# A nanobody against the helical face of a bacterial HPt domain

The nanobody covered a largely hydrophobic surface of a bacterial HPt domain-containing protein, formed by neighbouring helices, a strand-like stretch near the N-terminus and a short loop. All structures and binding effects described here came from computational prediction, not from experiment.

Target sequence: MTETILNQSMIKDIQDVMGDEAIEVISELIHSFLRDAPKQIVKMKDGVVENDREVVLLAAHTLKGSSANIGAEFLSSTSFELEMTAESDDIPLILSKINNIENAFNTTKAELQRVASNF

Starting nanobody: DVQLQESGGGSVQAGGSLTLSCTASGLDIGDYWNGWYRQAPGKERELIATIIFNGRTLYKDSVQGRFIITRDNTGDNTKSTVTLQMNRLKPEDTAVYYCNTSQLLASSETWGQGTRVTVSS

This is the structural model for those sequences.
């Protein structure tokens, strides 16, 4: 398993130094990401259903960016793979990449929820 | 590759002020968490102030109200600056100050070389 999901060193530094204020800020960032990322996955699936590859590409681009902002490197790279090929892959390949993104998101979600539960 | 360069360190009497700058080149640091750390002699490096990708700031309690972190991503984002205004300095603020860039979920970070601050009683 080569996946690195959470920069626990930076989170610990922030928690140790800044206390309850840091917990509130980190919790808001986690909740915002967990609220918004599934919407992009839904848009990807809807884009396939509607045969609208631009919608798939834009949703992948957005999830790539939001994942990168919080440092979810594997989720960002799987989103990038779909972004780069959304207009050229056949539908089974697009669906396979969306599944990989969904699995990567579920792993990221579990890590983020575990961190948040320790607050 | 990202390059960070700190400046503005020096010697000051207790109660004085200094402004540290961290200049980044080769990226838009606004996409990252930007932090100031310090390392006093014989102690571990500690985070004291951070500004995150959405502009929110966080401070260590010992510097809250005395230190101000700001970020300037002006122009075409070819050169960006993170600033630490340090007011009402105390001898215990004596340290080497480092800036860095990092992300919430990534292990890779970029650090500057450090700038020395000495506060005399």
């Amino acid at each position: 398993m080569t996946e690195t999901i959470l920069n626990q060193s930076m989170i610990k530094d922030i928690q140790d130094v800044m206390g309850d204020e840091a917990i509130e800020v980190i919790s808001e960032l986690i909740h915002s990401f967990l609220r918004d990322a599934p919407k992009q996955i839904v848009k990807m699936k809807d884009g396939v259903v509607e045969n609208d590859r631009e919608v798939v590409l834009l949703a992948a681009h957005t999830l790539k960016g939001s994942s990168a902002n919080i440092g979810a490197e594997f989720l960002s790279s799987t989103s990038f793979e779909l972004e780069m090929t959304a207009e050229s892959d056949d539908i089974p390949l697009i669906l396979s990449k969306i599944n990989n993104i969904e699995n990567a998101f579920n792993t990221t979600k579990a890590e983020l929820q575990r961190v948040a539960s320790n607050f | 590759d990202v390059q960070l360069q700190e400046s503005g360190g020096g010697s000051v009497q207790a109660g004085g002020s200094l402004t540290l700058s961290c200049t980044a080149s080769g990226l838009d640091i606004g996409d990252y968490w930007n932090g100031w750390y310090r390392q006093a002699p014989g102690k571990e490096r500690e985070l004291i102030a951070t500004i995150i990708f959405n502009g929110r700031t966080l401070y260590k309690d010992s510097v809250q109200g005395r230190f101000i972190i700001t970020r300037d991503n002006t122009g075409d984002n070819t050169k960006s600056t993170v600033t630490l205004q340090m007011n009402r300095l105390k001898p215990e603020d004596t340290a080497v100050y480092y800036c860095n860039t990092s992300q919430l979920l990534a292990s890779s970070e970029t650090w500057g070389q450090g700038t020395r601050v000495t506060v005399s009683s």

Initially, the binder's CDR3 ran between target Asn7 and Ile70, hydrogen-bonding to both through its backbone. Binder Trp33 lay against target Met10, Ile14 and Leu29, while CDR2 and the adjacent framework covered target Met18 and its surroundings.

## CDR3 and the flank of CDR2

Trial 1 combined Q103S and A106S. Both original residues hydrogen-bonded to target Asn7 through their backbones, and binder Gln103 also bonded to the backbone of target Ala68 and touched Gly71. The replacements left predicted binding about unchanged, so the starting design remained the incumbent. Binder Ser103 kept only the Asn7 bond and Ser106 merely brushed the target, suggesting that the lost contacts mattered little here.

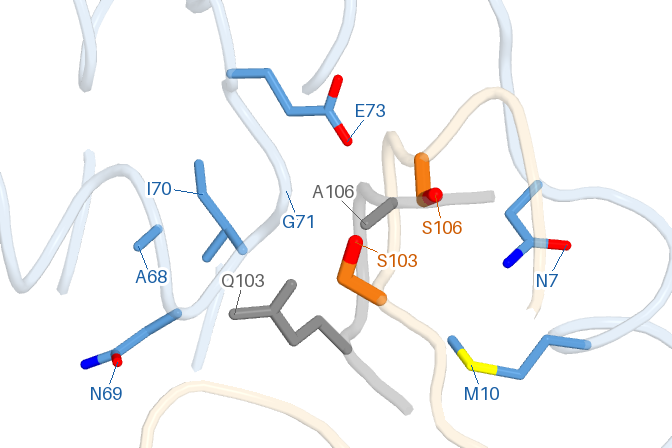
Q103S and A106S near target Asn7, Ala68 and Gly71, with old side chains gray, new ones orange and target residues blue. Each close-up shows one of several predicted models, with close polar atoms joined by dashes; the text follows the consensus of the predictions, so the two can differ.

In trial 2 the binder was altered by Y59W and L104S. Its Tyr59 had grazed target Met18, while its Leu104 lay against target Met10, Ile11 and Ile70. The modelled grip loosened, and the pair was dropped. No reliable pose emerged; serine was plausibly too small and polar for that hydrophobic site.

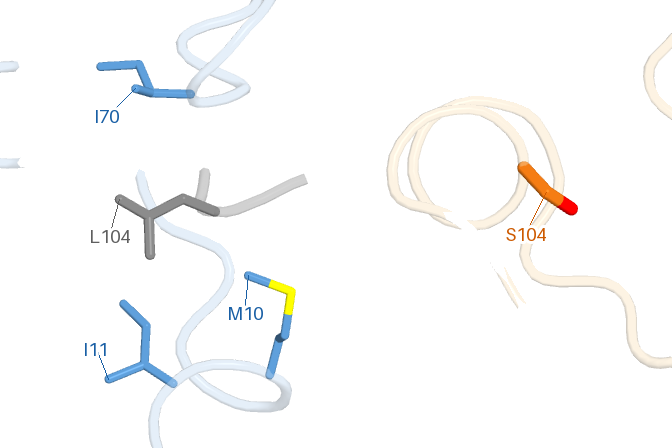
L104S laid onto the incumbent's pose, beside target Met10, Ile11 and Ile70.

Trial 3 made F53R and S107N. Binder Phe53 had rested on target Leu29 and Asn69, and binder Ser107 had no consistent partner. The model suggested that recognition was essentially unaffected, and the incumbent stayed. Binder Arg53 lay against target Ser66 and Asn69, and the backbone of binder Asp31 bonded to Asn69, perhaps offsetting lost hydrophobic contact.

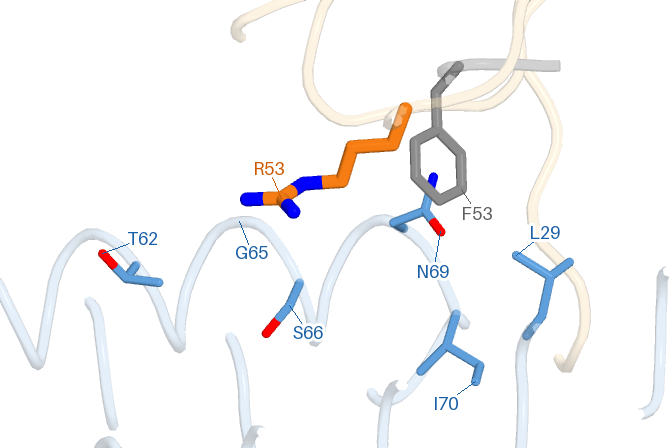
F53R beside target Leu29, Ser66 and Asn69.

Trial 4 paired T57A with L104N. Binder Thr57 had only skimmed target Glu21, whereas binder Leu104 sat among target Met10, Ile11 and Ile70. The replacements weakened predicted binding and were discarded. Again the binder could not be placed with confidence. Asparagine is close to leucine in size, so polarity at 104 was a likely problem, although T57A could have contributed.

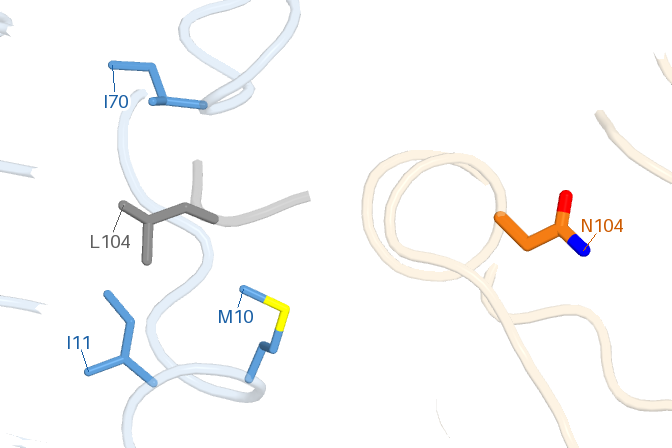
L104N superimposed on the incumbent's pose, with target Met10, Ile11 and Ile70.

## Across the helical face

In trial 5 the binder received L58A and S102L. Its Leu58 had covered target Met18, Glu21, Ala22 and Val25, and its Ser102 scarcely reached target Met10. The computed grip tightened, making this the incumbent. Binder Ala58 retained only Met18, but binder Leu102 now pressed against target Met10 and Ile14, and CDR1 gained contact with target Val25 and Asn69. Covering those hydrophobic helix residues with leucine probably helped, though neither replacement was tested alone.

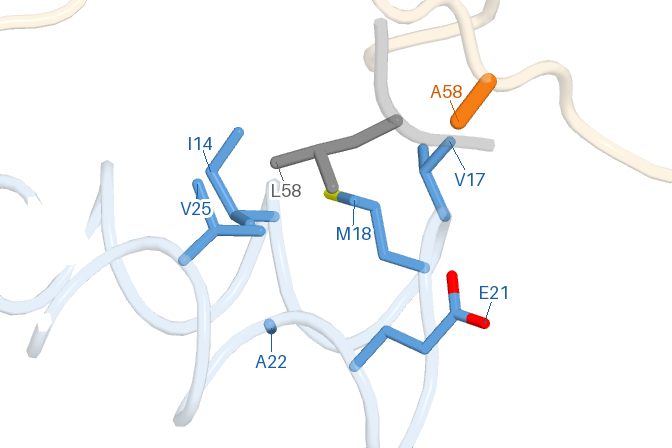
L58A opposite target Met18, Glu21, Ala22 and Val25.

Trial 6 introduced Q103W and L104Y. Binder Gln103 had contacted target Asn7, Ala68 and Gly71, and binder Leu104 by then reached target Ile11, Ile26, Ile30 and Val115. The model suggested that recognition was severely hindered, and the incumbent stood. The pose shifted, putting binder Trp103 on target Leu6 and Ile14 and binder Tyr104 on target Glu73, without their former backbone hydrogen bonds. The aromatic pair was probably too bulky for the original arrangement.

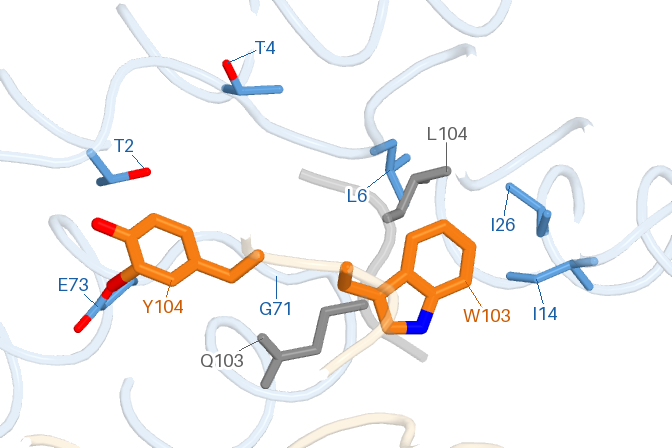
Q103W and L104Y with target Leu6, Ile14, Ile26 and Glu73.

Trial 7 made I52F and F53D in CDR2, where Ile52 had touched target Met18 and Val25, and Phe53 target Leu29. The pair strengthened predicted binding and was carried forward. Binder Phe52 kept the same partners, while binder Asp53 hydrogen-bonded to target Asn69. This apparently matched the surface better, with a broad ring over the hydrophobic patch and a polar group facing the amide.

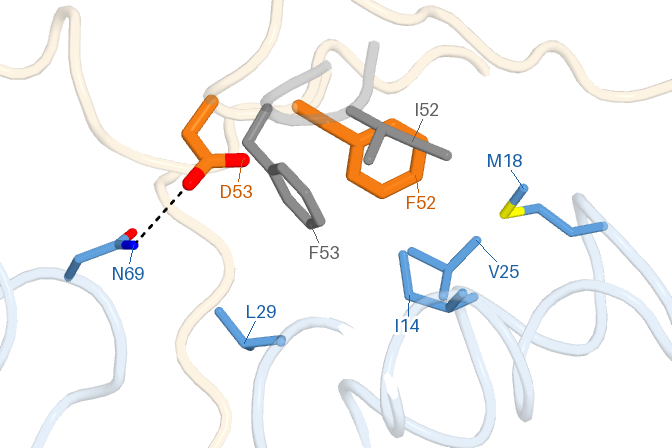
I52F and F53D against target Met18, Val25, Leu29 and Asn69.

In trial 8 the binder was changed by L102V and Q103R. Its Leu102 had covered target Met10 and Ile14, and its Gln103 met target Asn7, Ala68 and Gly71. The predicted grip loosened greatly, and neither replacement was kept. Without a trustworthy pose, the contacts offered no explanation, though a shorter, β-branched valine might have suited the loop poorly.

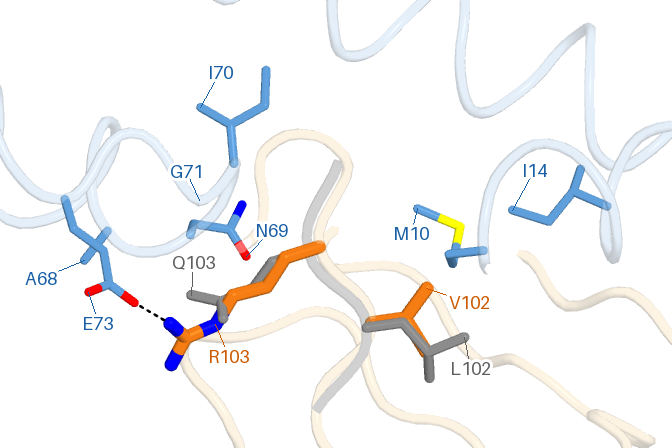
L102V and Q103R near target Met10, Ile14, Ala68 and Gly71.

Trial 9 combined Y59N and L104M. Binder Tyr59 had brushed target Val17, and binder Leu104 nestled against target Leu6, Ile11, Ile26 and Ile30. The model indicated much poorer recognition, so the incumbent remained. Binder Asn59 stayed peripheral, while Met104 kept the backbone bonds but exchanged target Leu6 and Ile11 for Met10. Leucine's branched shape may have mattered, or Tyr59 may have supported the nanobody's own fold.

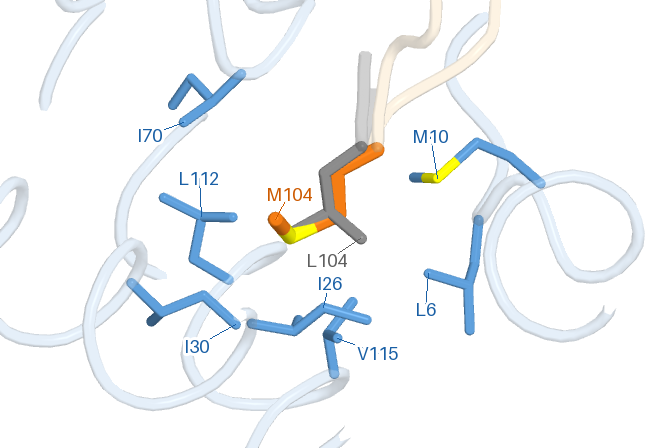
L104M among target Leu6, Met10, Ile26 and Ile30.

Trial 10 paired F52W with L102V. Binder Phe52 had lain on target Met18 and Val25, and binder Leu102 on target Met10 and Ile14. The replacements sharply weakened predicted binding and were dropped. Both new residues kept those partners, but binder Trp33 lost target Met10 and binder Leu47 lost target Ile14, hinting at disturbed packing nearby. Valine was shared with trial 8, which made it a suspect without clearing tryptophan.

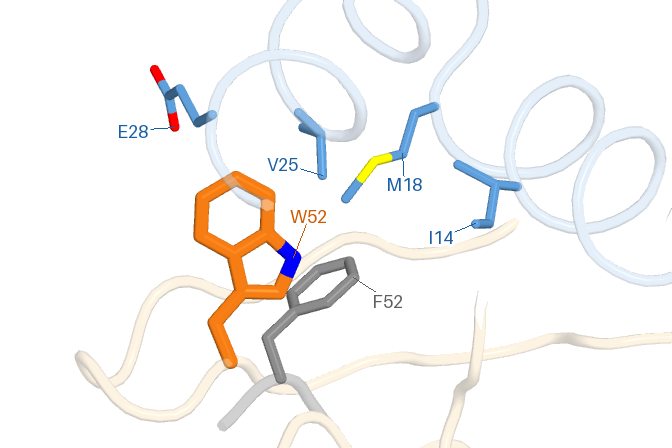
F52W beside target Ile14, Met18 and Val25.

## The rim and the N-terminal stretch

In trial 11 the binder took D31W and S107L. Its Asp31 had made only glancing contact with target Asn69, and its Ser107 hydrogen-bonded to target Glu73. The modelled grip tightened, giving a new incumbent. Binder Trp31 lay over target His61 and Gly65, while binder Leu107 gave up the hydrogen bond and just reached target Ile5. Glycine leaves room on a helix for a flat ring, which may explain the pair's gain.

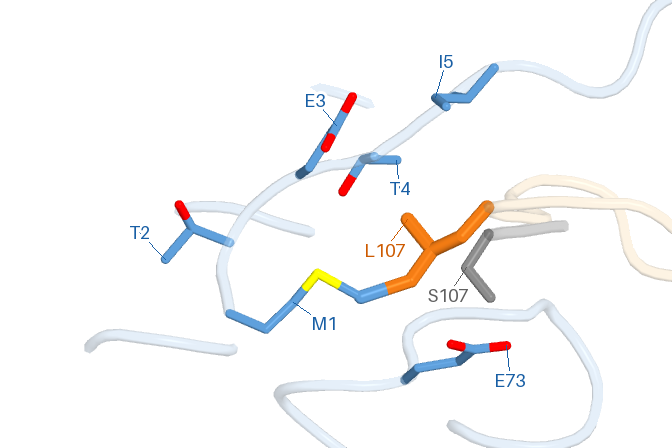
S107L near target Thr4, Ile5 and Glu73.

Trial 12 made Q103I and E109P. Binder Gln103 still contacted target Asn7, Ala68 and Gly71, and binder Glu109 grazed target Asn7 and Ser9. The model suggested enhanced recognition, and both replacements were retained. Binder Ile103 kept only the backbone bond to Asn7, and Pro109 had no stable contact. Binder Ala106 gained target Glu73 and binder Tyr37 target Asp13, but binder Leu104 lost its backbone bond to target Ile70. These exchanges did not clearly explain the gain; isoleucine and proline may have stiffened CDR3.

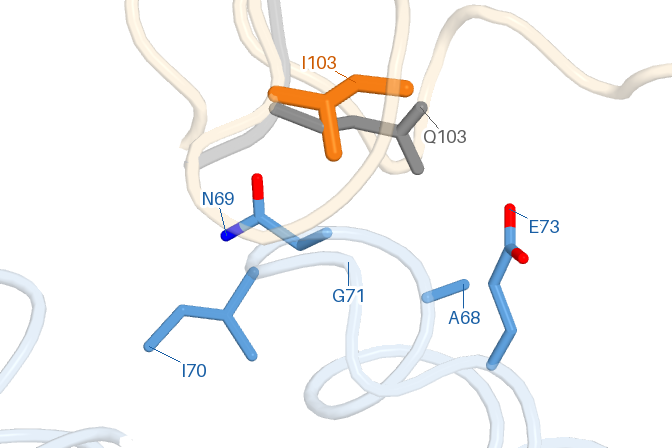
Q103I alongside target Ala68, Gly71 and Glu73.

Trial 13 introduced Y59F and A106F. Binder Tyr59 had skimmed target Val17, while binder Ala106 bonded through its backbone to target Ile5 and Asn7 and touched Gly71 and Glu73. The pair greatly weakened predicted binding and was set aside. The contacts were unchanged and gave no reason; crowding at 106 or loss of the tyrosine hydroxyl remained conjectures.

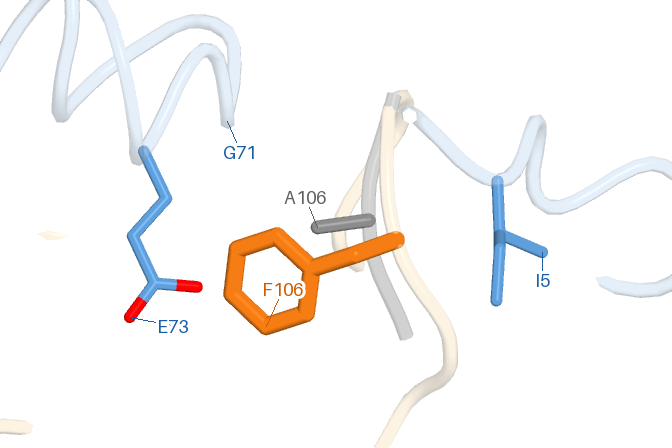
A106F with target Ile5, Gly71 and Glu73.

In trial 14 the binder was altered by D53V and L107F. Its Asp53 had hydrogen-bonded to target Asn69, and its Leu107 had settled on target Ile5. The computed grip became much looser, leaving the incumbent in place. Both new residues touched the same partners, but valine could not make the hydrogen bond. Binder Trp31, Trp33 and Leu102 also lost target His61, Val25 and Ile14, respectively, suggesting a wider disturbance.

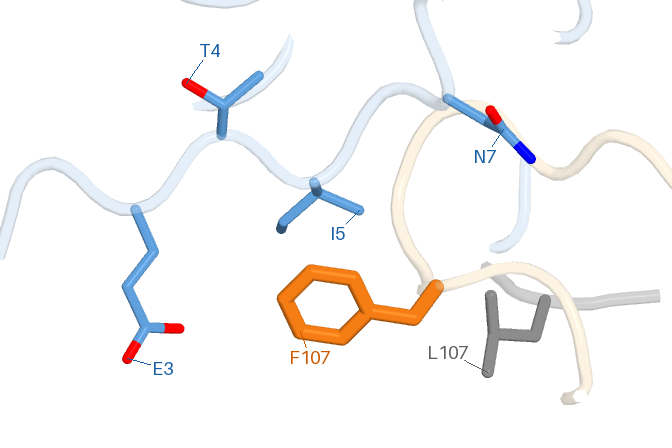
L107F beside target Thr4, Ile5 and Asn7.

Trial 15 combined D53A and I103D. Binder Asp53 had bonded to target Asn69, and the backbone of binder Ile103 to target Asn7. The model suggested that recognition suffered badly, and the variant was discarded. Binder Ala53 hardly reached Asn69, while binder Asp103 touched target Gly71 and sat close to Glu73. Charge repulsion and the lost hydrogen bonds probably both contributed.

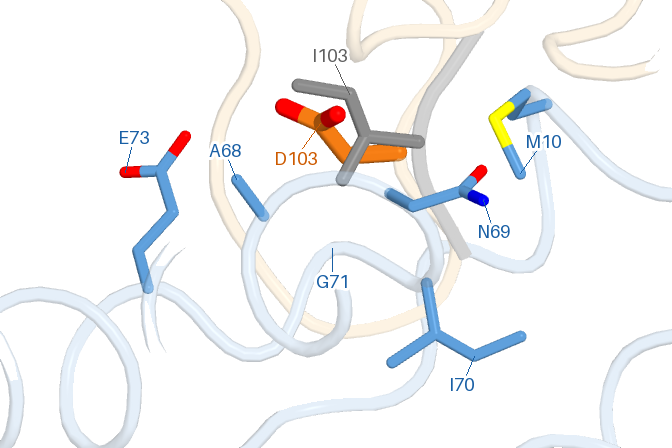
I103D near target Asn69, Gly71 and Glu73.

Trial 16 paired L104F with L107S. Binder Leu104 had been surrounded by target Leu6, Met10, Ile11, Ile26, Ile30 and Ile70, and binder Leu107 lay on target Ile5. The replacements weakened predicted binding by a wide margin and were not kept. Binder Phe104 additionally reached target Leu29, Leu112 and Val115, but target Ile5 lost both its packing partner at 107 and its backbone bond with binder Ala106. A fuller pocket apparently could not make up for loosening the adjoining loop, and may itself have caused strain.

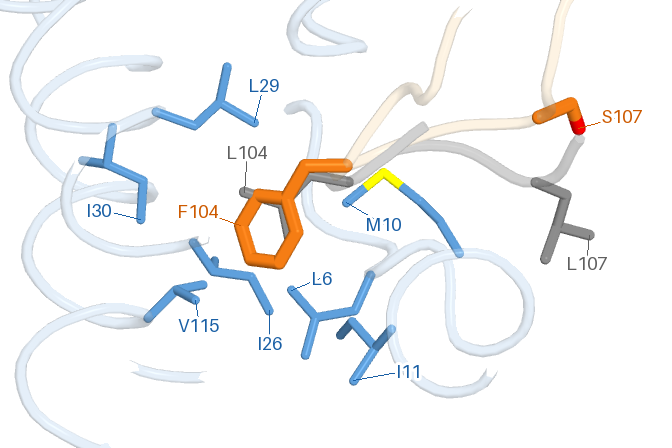
L104F and L107S with target Leu6, Met10, Ile11, Ile26, Leu29, Ile30 and Val115.

## The interface as a whole

The best design was that of trial 12, carrying D31W, I52F, F53D, L58A, S102L, Q103I, S107L and E109P. It was predicted to bind far better than the start, with a confidently modelled interface.

Final nanobody: DVQLQESGGGSVQAGGSLTLSCTASGLDIGWYWNGWYRQAPGKERELIATIFDNGRTAYKDSVQGRFIITRDNTGDNTKSTVTLQMNRLKPEDTAVYYCNTLILLALSPTWGQGTRVTVSS

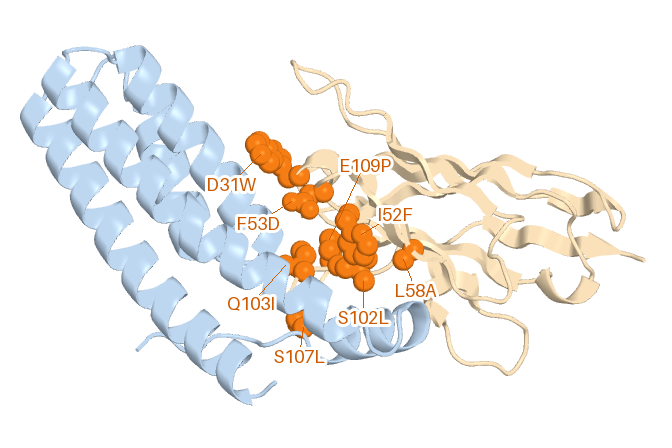
The final complex, with the target pale blue, the binder pale orange and side chains that differ from the start as orange spheres.

The predictions favored a CDR3 whose backbone hydrogen-bonded to target Ile5, Asn7 and Ile70, with binder Leu104 in the hydrophobic pocket. Around it they favored leucine at binder positions 102 and 107, alanine at 106, and Ile103 together with Pro109. Across the helices, the preferred binder kept Trp33, set Phe52 and a small Ala58 against target Met18, laid Trp31 over target His61 and Gly65, and offered target Asn69 a polar partner in Asp53.

Because replacements came in pairs, the warnings for single positions remained inferences. Every variant that replaced binder Leu104 or Tyr59, or shortened Leu102 to valine, fared worse. The predictions also disfavored variants with a bulky ring at 106, a small nonpolar residue in place of Asp53, or a negative charge at 103 beside target Glu73.